A tyrosine on a loop of the target, a Bacillaceae nucleotidyltransferase, marks this site, offering both an aromatic face and a hydroxyl. Beside it runs a helix that mixes acidic, basic and nonpolar side chains. The binder is a nanobody, numbered sequentially along its chain.

Target: MKNNSVQQPNLASSDRNDILAYLKHIIKDELKENACNVYLFGSWARNEEKRTSDIDIAIDSKNILSEKCWVEISERIEESYLPYRVDIINLSNTSEAIKEKVMKEGILWKD

Starting nanobody: QVQLQESGGGSVQAGGSLRLSCVASGSPFRLFLMDWYRQAPGKQRELVAGIIRNGYTKYGDFVKGRFTISRDNAKNTVYLQMDSLKPEDTAVYYCAALLILEGGDAEKYWGHGTQVTVSS

Computed backbone of the complex, before any changes:
Amino acid sequence: MKNNSVQQPNLASSDRNDILAYLKHIIKDELKENACNVYLFGSWARNEEKRTSDIDIAIDSKNILSEKCWVEISERIEESYLPYRVDIINLSNTSEAIKEKVMKEGILWKD
Amino acid sequence: QVQLQESGGGSVQAGGSLRLSCVASGSPFRLFLMDWYRQAPGKQRELVAGIIRNGYTKYGDFVKGRFTISRDNAKNTVYLQMDSLKPEDTAVYYCAALLILEGGDAEKYWGHGTQVTVSS
């Protein structure tokens, strides 16, 4: 089980910066052994998020991340206290439109 | 410099109780979340309980209502009340905290651990 974001009292009233600091910590910890760039993008990067907004993350890895690695990141986020869905995309394998969006508004979290 | 200090461990008979405490101190920070983990010999470290700044809690499945986590934000302290203890609860108990430091970054800190021993 792990739909914690729906059942748990949440961090929705918390400072958005604390929410982002927590998510950043999870992702950097999971990827600390990997040479990759991580970006926040989307409404949270633009300061336009609503309570129902997903948090959009792009990972640009210099080496292909294993399927196990992707699963572990997702599992840790689902098991976390975060009350938001987190969409994580592989920047190497996405549309040019999304790559341009990340270039325009992405906030670098890890390099 | 931030330090976490556990206290309250010890030996008890099965069915007994213990109360663990973890105090965070040092450089300016805000205590965002604190978890208790345990590790028995030959086993992997596992989550016992966690509590976030807003007071919400999470418990490992094995707890089954026997433990209660709470926090005192004014003292940067988190407590774990452990009731109805069983021999299988014997382990070293560690606190871990995610702190928001000056500058807004989050960092995780670990305590040194405190031994809990439950005899039959």
């Amino acid at each position: 089980m792990k739909n914690n974001s729906v059942q748990q009292p949440n961090l929705a009233s918390s400072d958005r910066n604390d929410i982002l600091a927590y998510l950043k910590h999870i992702i950097k910890d999971e990827l600390k052994e990997n040479a990759c760039n991580v970006y926040l993008f989307g409404s949270w990067a633009r300061n336009e998020e609503k309570r129902t907004s997903d948090i959009d993350i792009a990972i640009d890895s210099k080496n292909i991340l294993s399927e196990k690695c992707w699963v572990e990141i997702s599992e840790r986020i689902e098991e976390s206290y975060l009350p938001y869905r987190v969409d994580i995309i592989n920047l190497s394998n996405t549309s040019e439109a999304i790559k341009e969006k990340v270039m325009k508004e992405g906030i670098l979290w890890k390099d | 410099q931030v330090q976490l200090q556990e206290s309250g461990g010890g030996s008890v008979q099965a069915g007994g109780s213990l109360r663990l405490s973890c105090v965070a101190s040092g450089s300016p920070f805000r205590l965002f979340l604190m978890d208790w983990y345990r590790q028995a010999p030959g086993k992997q470290r596992e989550l016992v309980a966690g509590i976030i700044r807003n007071g919400y809690t999470k418990y490992g499945d094995f707890v089954k209502g026997r433990f209660t986590i709470s926090r005192d934000n004014a003292k940067n302290t988190v407590y774990l009340q452990m009731d109805s203890l069983k021999p299988e609860d014997t382990a070293v108990y560690y606190c871990a905290a995610l702190l928001i430091l000056e500058g807004g970054d989050a960092e995780k800190y670990w305590g040194h651990g405190t031994q809990v021993t439950v005899s039959s």

All structures and outcomes here come from computational prediction rather than measurement. Each candidate is compared with the reference, the best design up to that point.

At the start, the target's loop tyrosine, Tyr81, meets the binder's Leu33, Ile52 and Lys58 and hydrogen-bonds to its Asp35. On the target helix, Asp18 pairs with the binder's Arg30 and Arg53, while Tyr22 lies against the binder's Phe32, Leu33 and Leu98.

## Candidate 1

R53S, in CDR2, ranks worse. Serine still hydrogen-bonds to the target's Asp18 but cannot form arginine's salt bridge. The binder shifts, gaining contacts elsewhere while its Leu98 leaves the target's Tyr22 and its Ala106 leaves Ala21. A short, neutral donor seems a poor substitute for a long cation here.

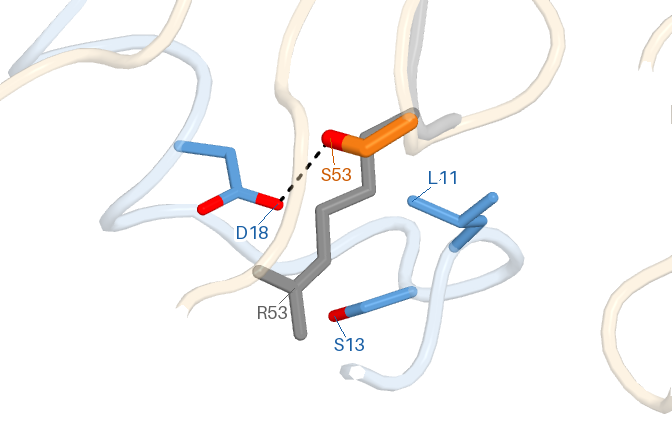
R53S near the target's Leu11, Ser13 and Asp18, with the old binder laid onto the new pose, the old side chain gray, the new one orange and target residues blue. Here and below, any dashes link polar atoms that lie close in one sampled model; only those that persist from model to model count as bonds in the text.

## Candidate 2

A106F brings a large predicted loss. This CDR3 alanine rests against the target's Ala21, and with phenylalanine the complex has no reliable placement. The ring may be too bulky for a spot so close to the helix.

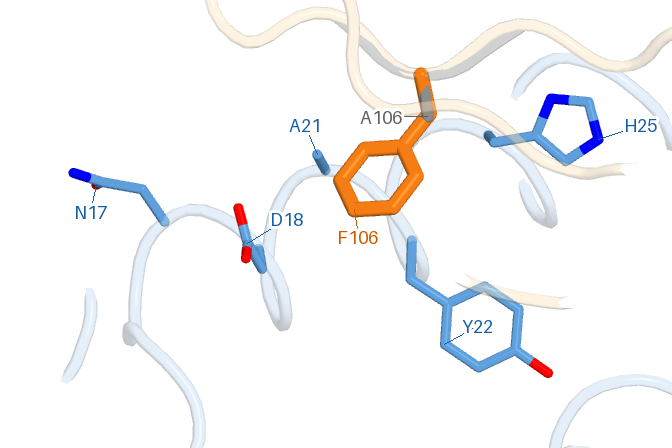
A106F laid onto the earlier pose, with the target's Asp18, Ala21, Tyr22 and His25.

## Candidate 3

F32H+T57W+L98P ranks far worse, with no dependable binding geometry. The binder's Phe32 and Leu98 both cover the target's Tyr22 in the reference, whereas Thr57 has no consistent contact. A more polar ring and a backbone-constraining proline could each disturb that cover, but their effects cannot be separated from the tryptophan's.

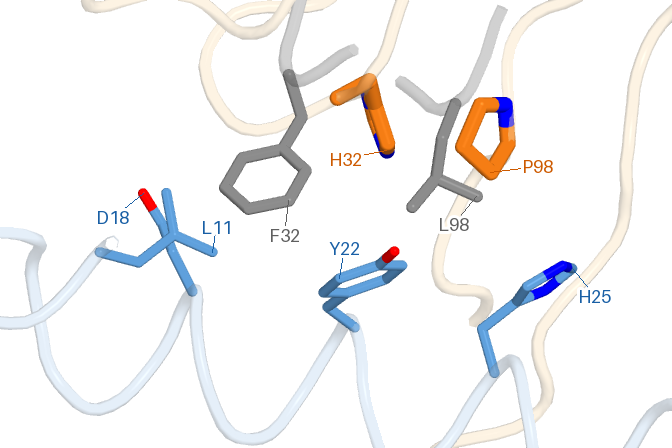
F32H and L98P laid onto the earlier pose, with the target's Asp18, Tyr22 and His25.

## Candidate 4

F32G+L33F+D35N is expected to hurt badly, and again no pose is trustworthy. Together these CDR1 mutations remove the ring lying on the target's Asp18 and Tyr22, enlarge the leucine touching Tyr22 and Tyr81, and neutralize a hydrogen-bond partner of Tyr81. Any of them could be responsible.

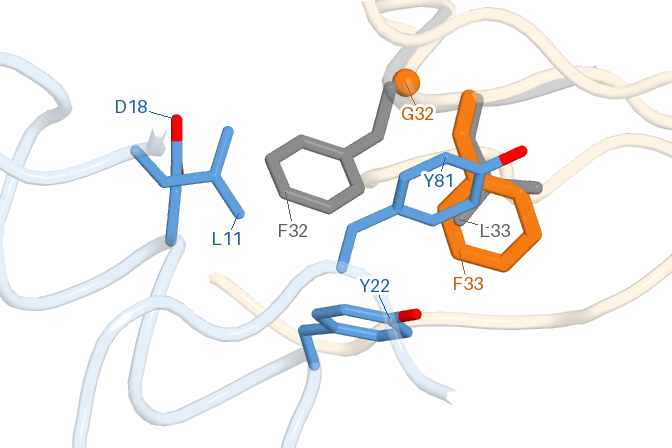
L33F and F32G laid onto the earlier pose, with the target's Asp18, Tyr22 and Tyr81.

## Candidate 5

A106L ranks worse. Leucine reaches beyond the target's Ala21 to Tyr22 and His25, but the binder moves and its Leu33 loses Tyr22. Taken with the phenylalanine result, this suggests that extra bulk at position 106 displaces neighboring packing.

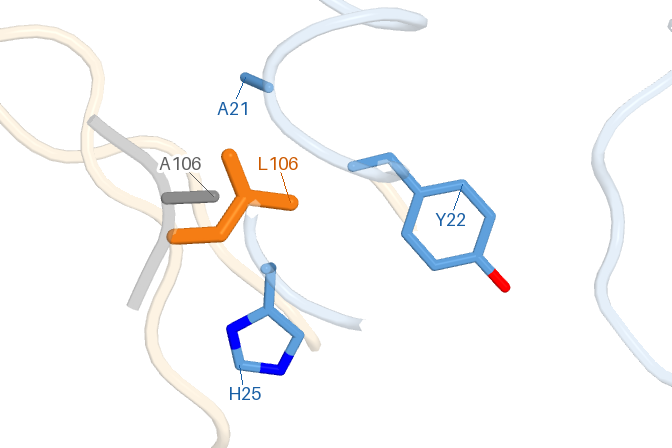
A106L with the target's Ala21, Tyr22 and His25.

## Candidate 6

R30S, in CDR1, gives a predicted loss. The salt bridge to the target's Asp18 disappears, and serine finds no lasting partner. In the shifted pose, the binder's Ile100 settles on Ala21 and Tyr22, but its Leu33 and Leu98 both leave Tyr22. Arg30 probably helps position the starting design on the helix.

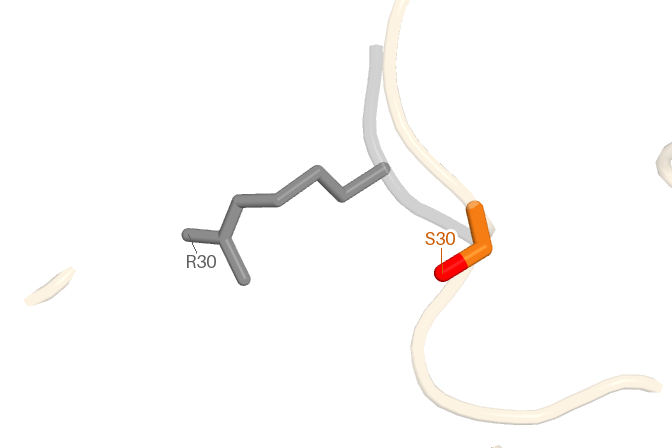
R30S, with the old binder laid onto the new pose and no target residue near enough to draw.

## Candidate 7

Y56I+I100V+G103S ranks better and becomes the reference. In CDR3, the smaller Val100 sits against the target's Asp18 and Ala21, which isoleucine only grazed. In CDR2, position 56 trades packing on the target's Pro9 for a faint touch on Tyr81, while the binder's Ser103, like the glycine before it, has no stable contact.

The pose shifts, and the binder's Arg53 loses its salt bridge. A closer fit at valine is a plausible benefit, though no mutation is isolated.

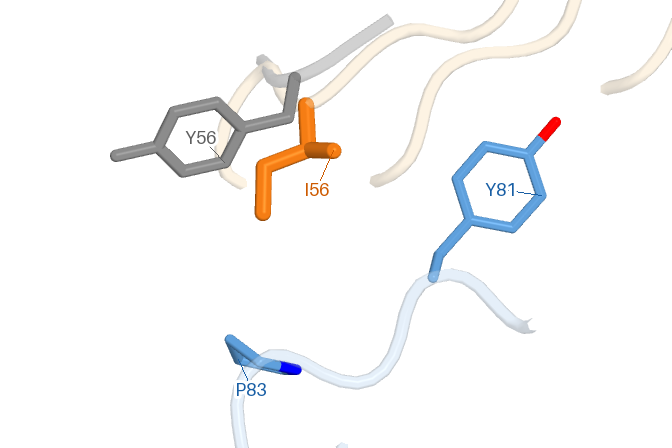
Y56I near the target's Tyr81 and Pro83, with the old binder laid onto the new pose.

## Candidate 8

G50R produces a large predicted loss. This CDR2 glycine lies just within reach of the target's Tyr81. Arginine merely brushes Tyr22 and Glu79, and as the binder moves, its Leu33 and Asp35 lose Tyr81 and its Arg30 loses Asp18. The absence of a side chain probably leaves room for the loop tyrosine.

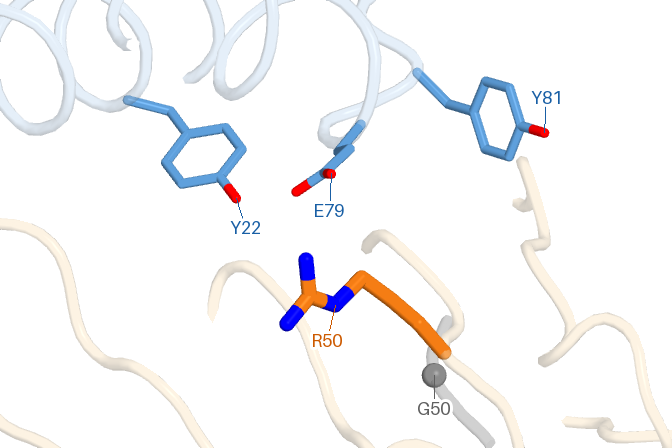
G50R with the target's Tyr22, Glu79 and Tyr81.

## Candidate 9

F29K is expected to help and is carried forward. Neither residue at this CDR1 position holds a steady contact with the target. Elsewhere, the backbone of the binder's Gly104 gains a hydrogen bond to the target's Lys24, while Leu33 loses Tyr22 and Lys58 loses the Ser80 backbone. These changes do not clearly explain the gain. The new reference also has the Arg53 salt bridge to Asp18.

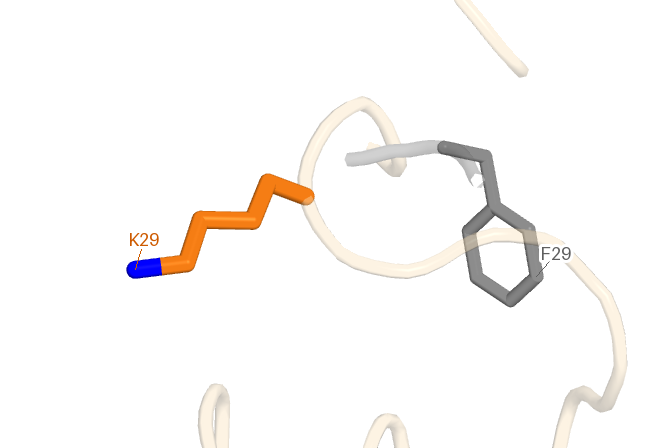
F29K, with the old binder laid onto the new pose and no target residue near enough to draw.

## Candidate 10

L98I ranks far worse. Leucine at this CDR3 position lies against the target's Tyr22 and His25, and isoleucine keeps neither contact. The two are equally large and similarly hydrophobic, so shape is the likely cause: isoleucine branches nearer the backbone and may not project its bulk toward the rings.

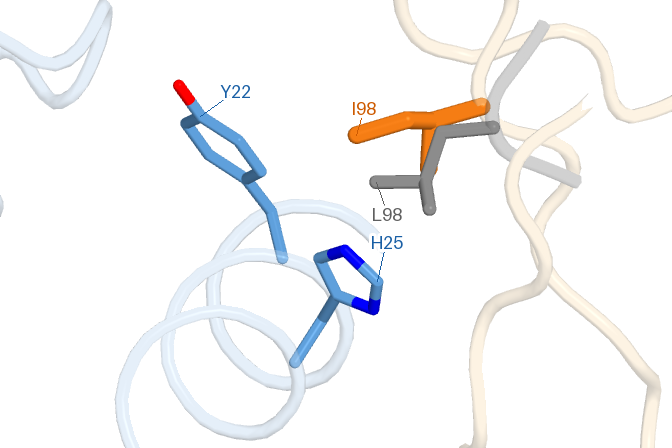
L98I with the target's Tyr22 and His25.

## Candidate 11

L33I+I56M+G104D carries a large predicted loss. Yet the binder's Ile33 keeps the target's Tyr81 and adds Tyr22, Met56 packs against Leu11 and Tyr81, and Asp104 retains the backbone hydrogen bond to Lys24. The contacts do not account for the result, and no single mutation can be blamed.

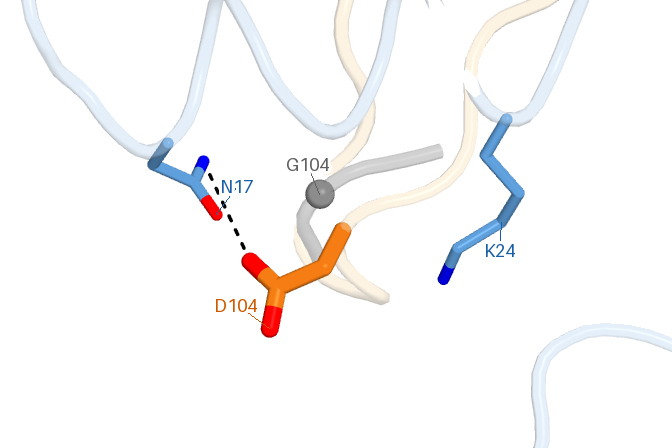
G104D with the target's Asn17 and Lys24.

## Candidate 12

L33R+R53N+A106K ranks far worse and yields no credible arrangement of the complex. It puts long, charged side chains where the binder's Leu33 meets the target's Tyr81 and its Ala106 now meets His25, and it removes a salt bridge to Asp18. The changes at 53 and 106 echo earlier losses, but their shares are unknown.

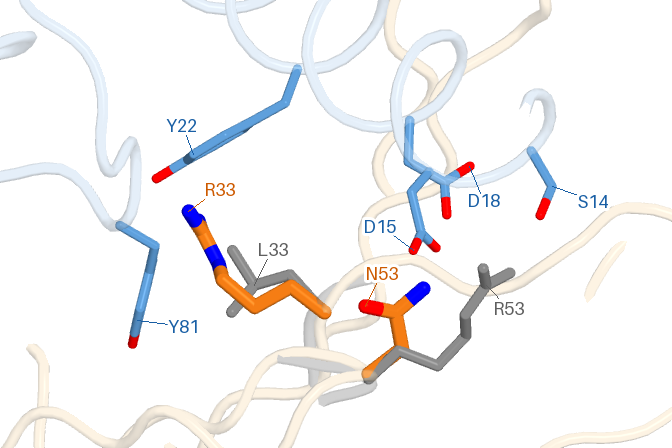
L33R and R53N laid onto the earlier pose, with the target's Asp15, Asp18, Tyr22 and Tyr81.

## Candidate 13

R53Y+L98E+V100L is expected to hurt. The binder's Tyr53 replaces the Asp18 salt bridge with packing on the target's Asp15 and Asp18 and a hydrogen bond to the Asp15 backbone. Glu98 lets go of Tyr22 and His25, which the larger Leu100 now reaches. The binder's Asp105 also loses a salt bridge to Lys24. Leu100 may partly cover for Leu98, though this combination cannot show it.

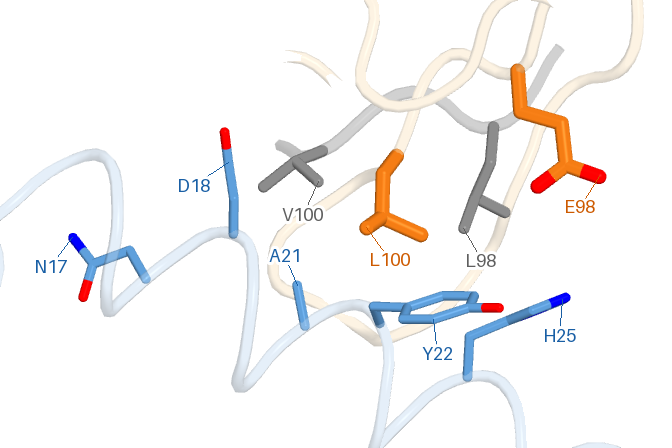
V100L and L98E with the target's Asp18, Ala21, Tyr22 and His25.

## Candidate 14

G104I ranks about level, so the reference stays. Isoleucine keeps the backbone hydrogen bond to the target's Lys24, adds one to Asn17 and packs against Leu20. The pose shifts, however, and the binder's Asp105 loses its salt bridge to Lys24. The position accepts bulk, with gains and losses apparently canceling.

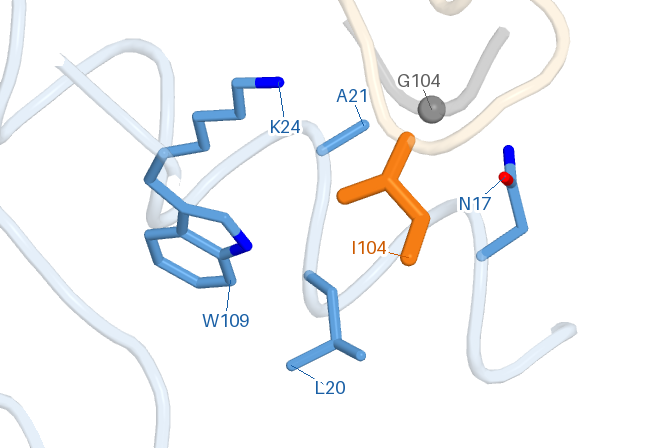
G104I with the target's Asn17, Leu20, Ala21 and Lys24.

## Candidate 15

F32L ranks worse. Leucine touches the target's Asp18 and Tyr22 just as phenylalanine does, but the binder moves, its Leu98 leaving His25 and its Val100 leaving Asp18. The broad, flat phenyl ring may seat better on the helix, which would also fit the losses of the combinations containing histidine or glycine here.

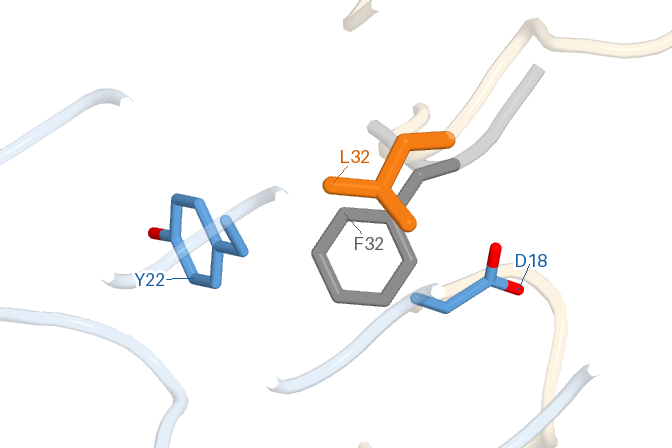
F32L with the target's Asp18 and Tyr22.

## Candidate 16

L101Y brings a predicted gain and is kept. The CDR3 leucine has no regular contact, and tyrosine only skims the target's Ala21. As the pose adjusts, the backbones of the binder's Glu102 and Ser103 hydrogen-bond to the target's Lys24 and Lys28, and its Ile56 packs against Pro83. Meanwhile, Leu98 leaves His25, Val100 leaves Asp18 and Gly104 leaves Lys24.

The benefit may be indirect, through loop placement, but similar rearrangements occur in lower-ranking candidates, so the contacts alone do not explain it.

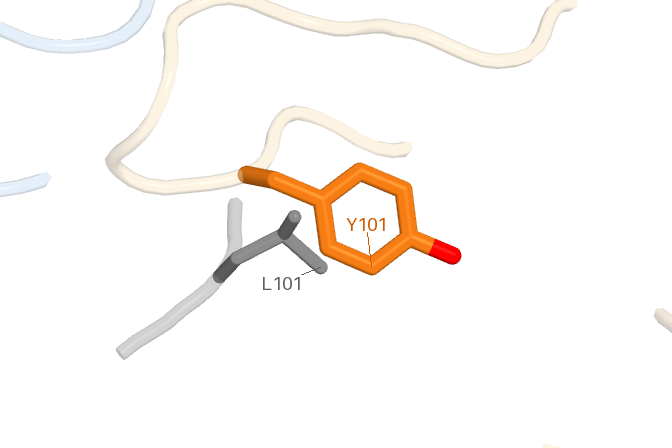
L101Y, with no target residue near enough to draw.

## The resulting design

The best design carries F29K+Y56I+I100V+L101Y+G103S. It ranks far better than the start, and its interface is predicted with confidence.

Final nanobody: QVQLQESGGGSVQAGGSLRLSCVASGSPKRLFLMDWYRQAPGKQRELVAGIIRNGITKYGDFVKGRFTISRDNAKNTVYLQMDSLKPEDTAVYYCAALLVYESGDAEKYWGHGTQVTVSS

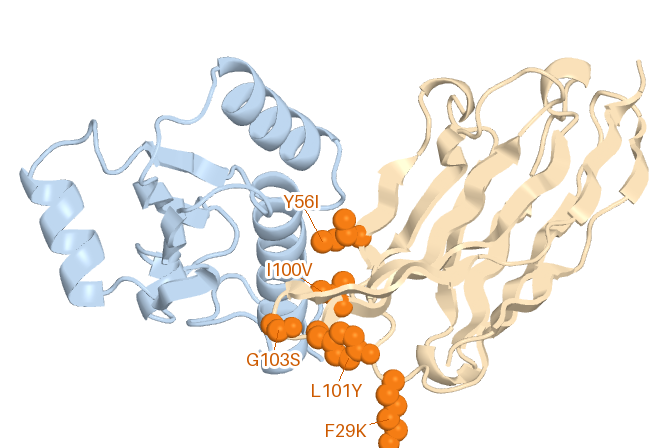
The whole final complex, with the target pale blue, the binder pale orange and side chains that differ from the start as orange spheres.

## What the predictions favor

On the target helix, the predictions favor a phenylalanine at binder position 32 against Asp18 and Tyr22, a leucine at 98 on Tyr22, and an arginine at 53 paired with Asp18. Arg30 is worth retaining because serine hurts the starting design, although its salt bridge is not among the final contacts.

Around the target's Tyr81, the favored design keeps Leu33, Ile52 and Lys58, with Gly50 apparently leaving space. Lys58 also hydrogen-bonds to the target's Glu79 backbone, and Ile56 covers Pro83.

In CDR3, compact side chains suit the helix face, with Val100 on the target's Ala21 and Ala106 on His25, though valine's own contribution is not isolated. The backbone of binder residues 102 to 104 supplies hydrogen bonds to the target's Lys24, His25 and Lys28. Lys29 and Tyr101 are favored despite little or no direct contact.

The predictions argue against bulk at binder position 106, arginine at 50, serine in place of the arginines at 30 and 53, and even conservative substitutions at 32 and 98. Extra contacts alone are a poor guide to how a candidate ranks.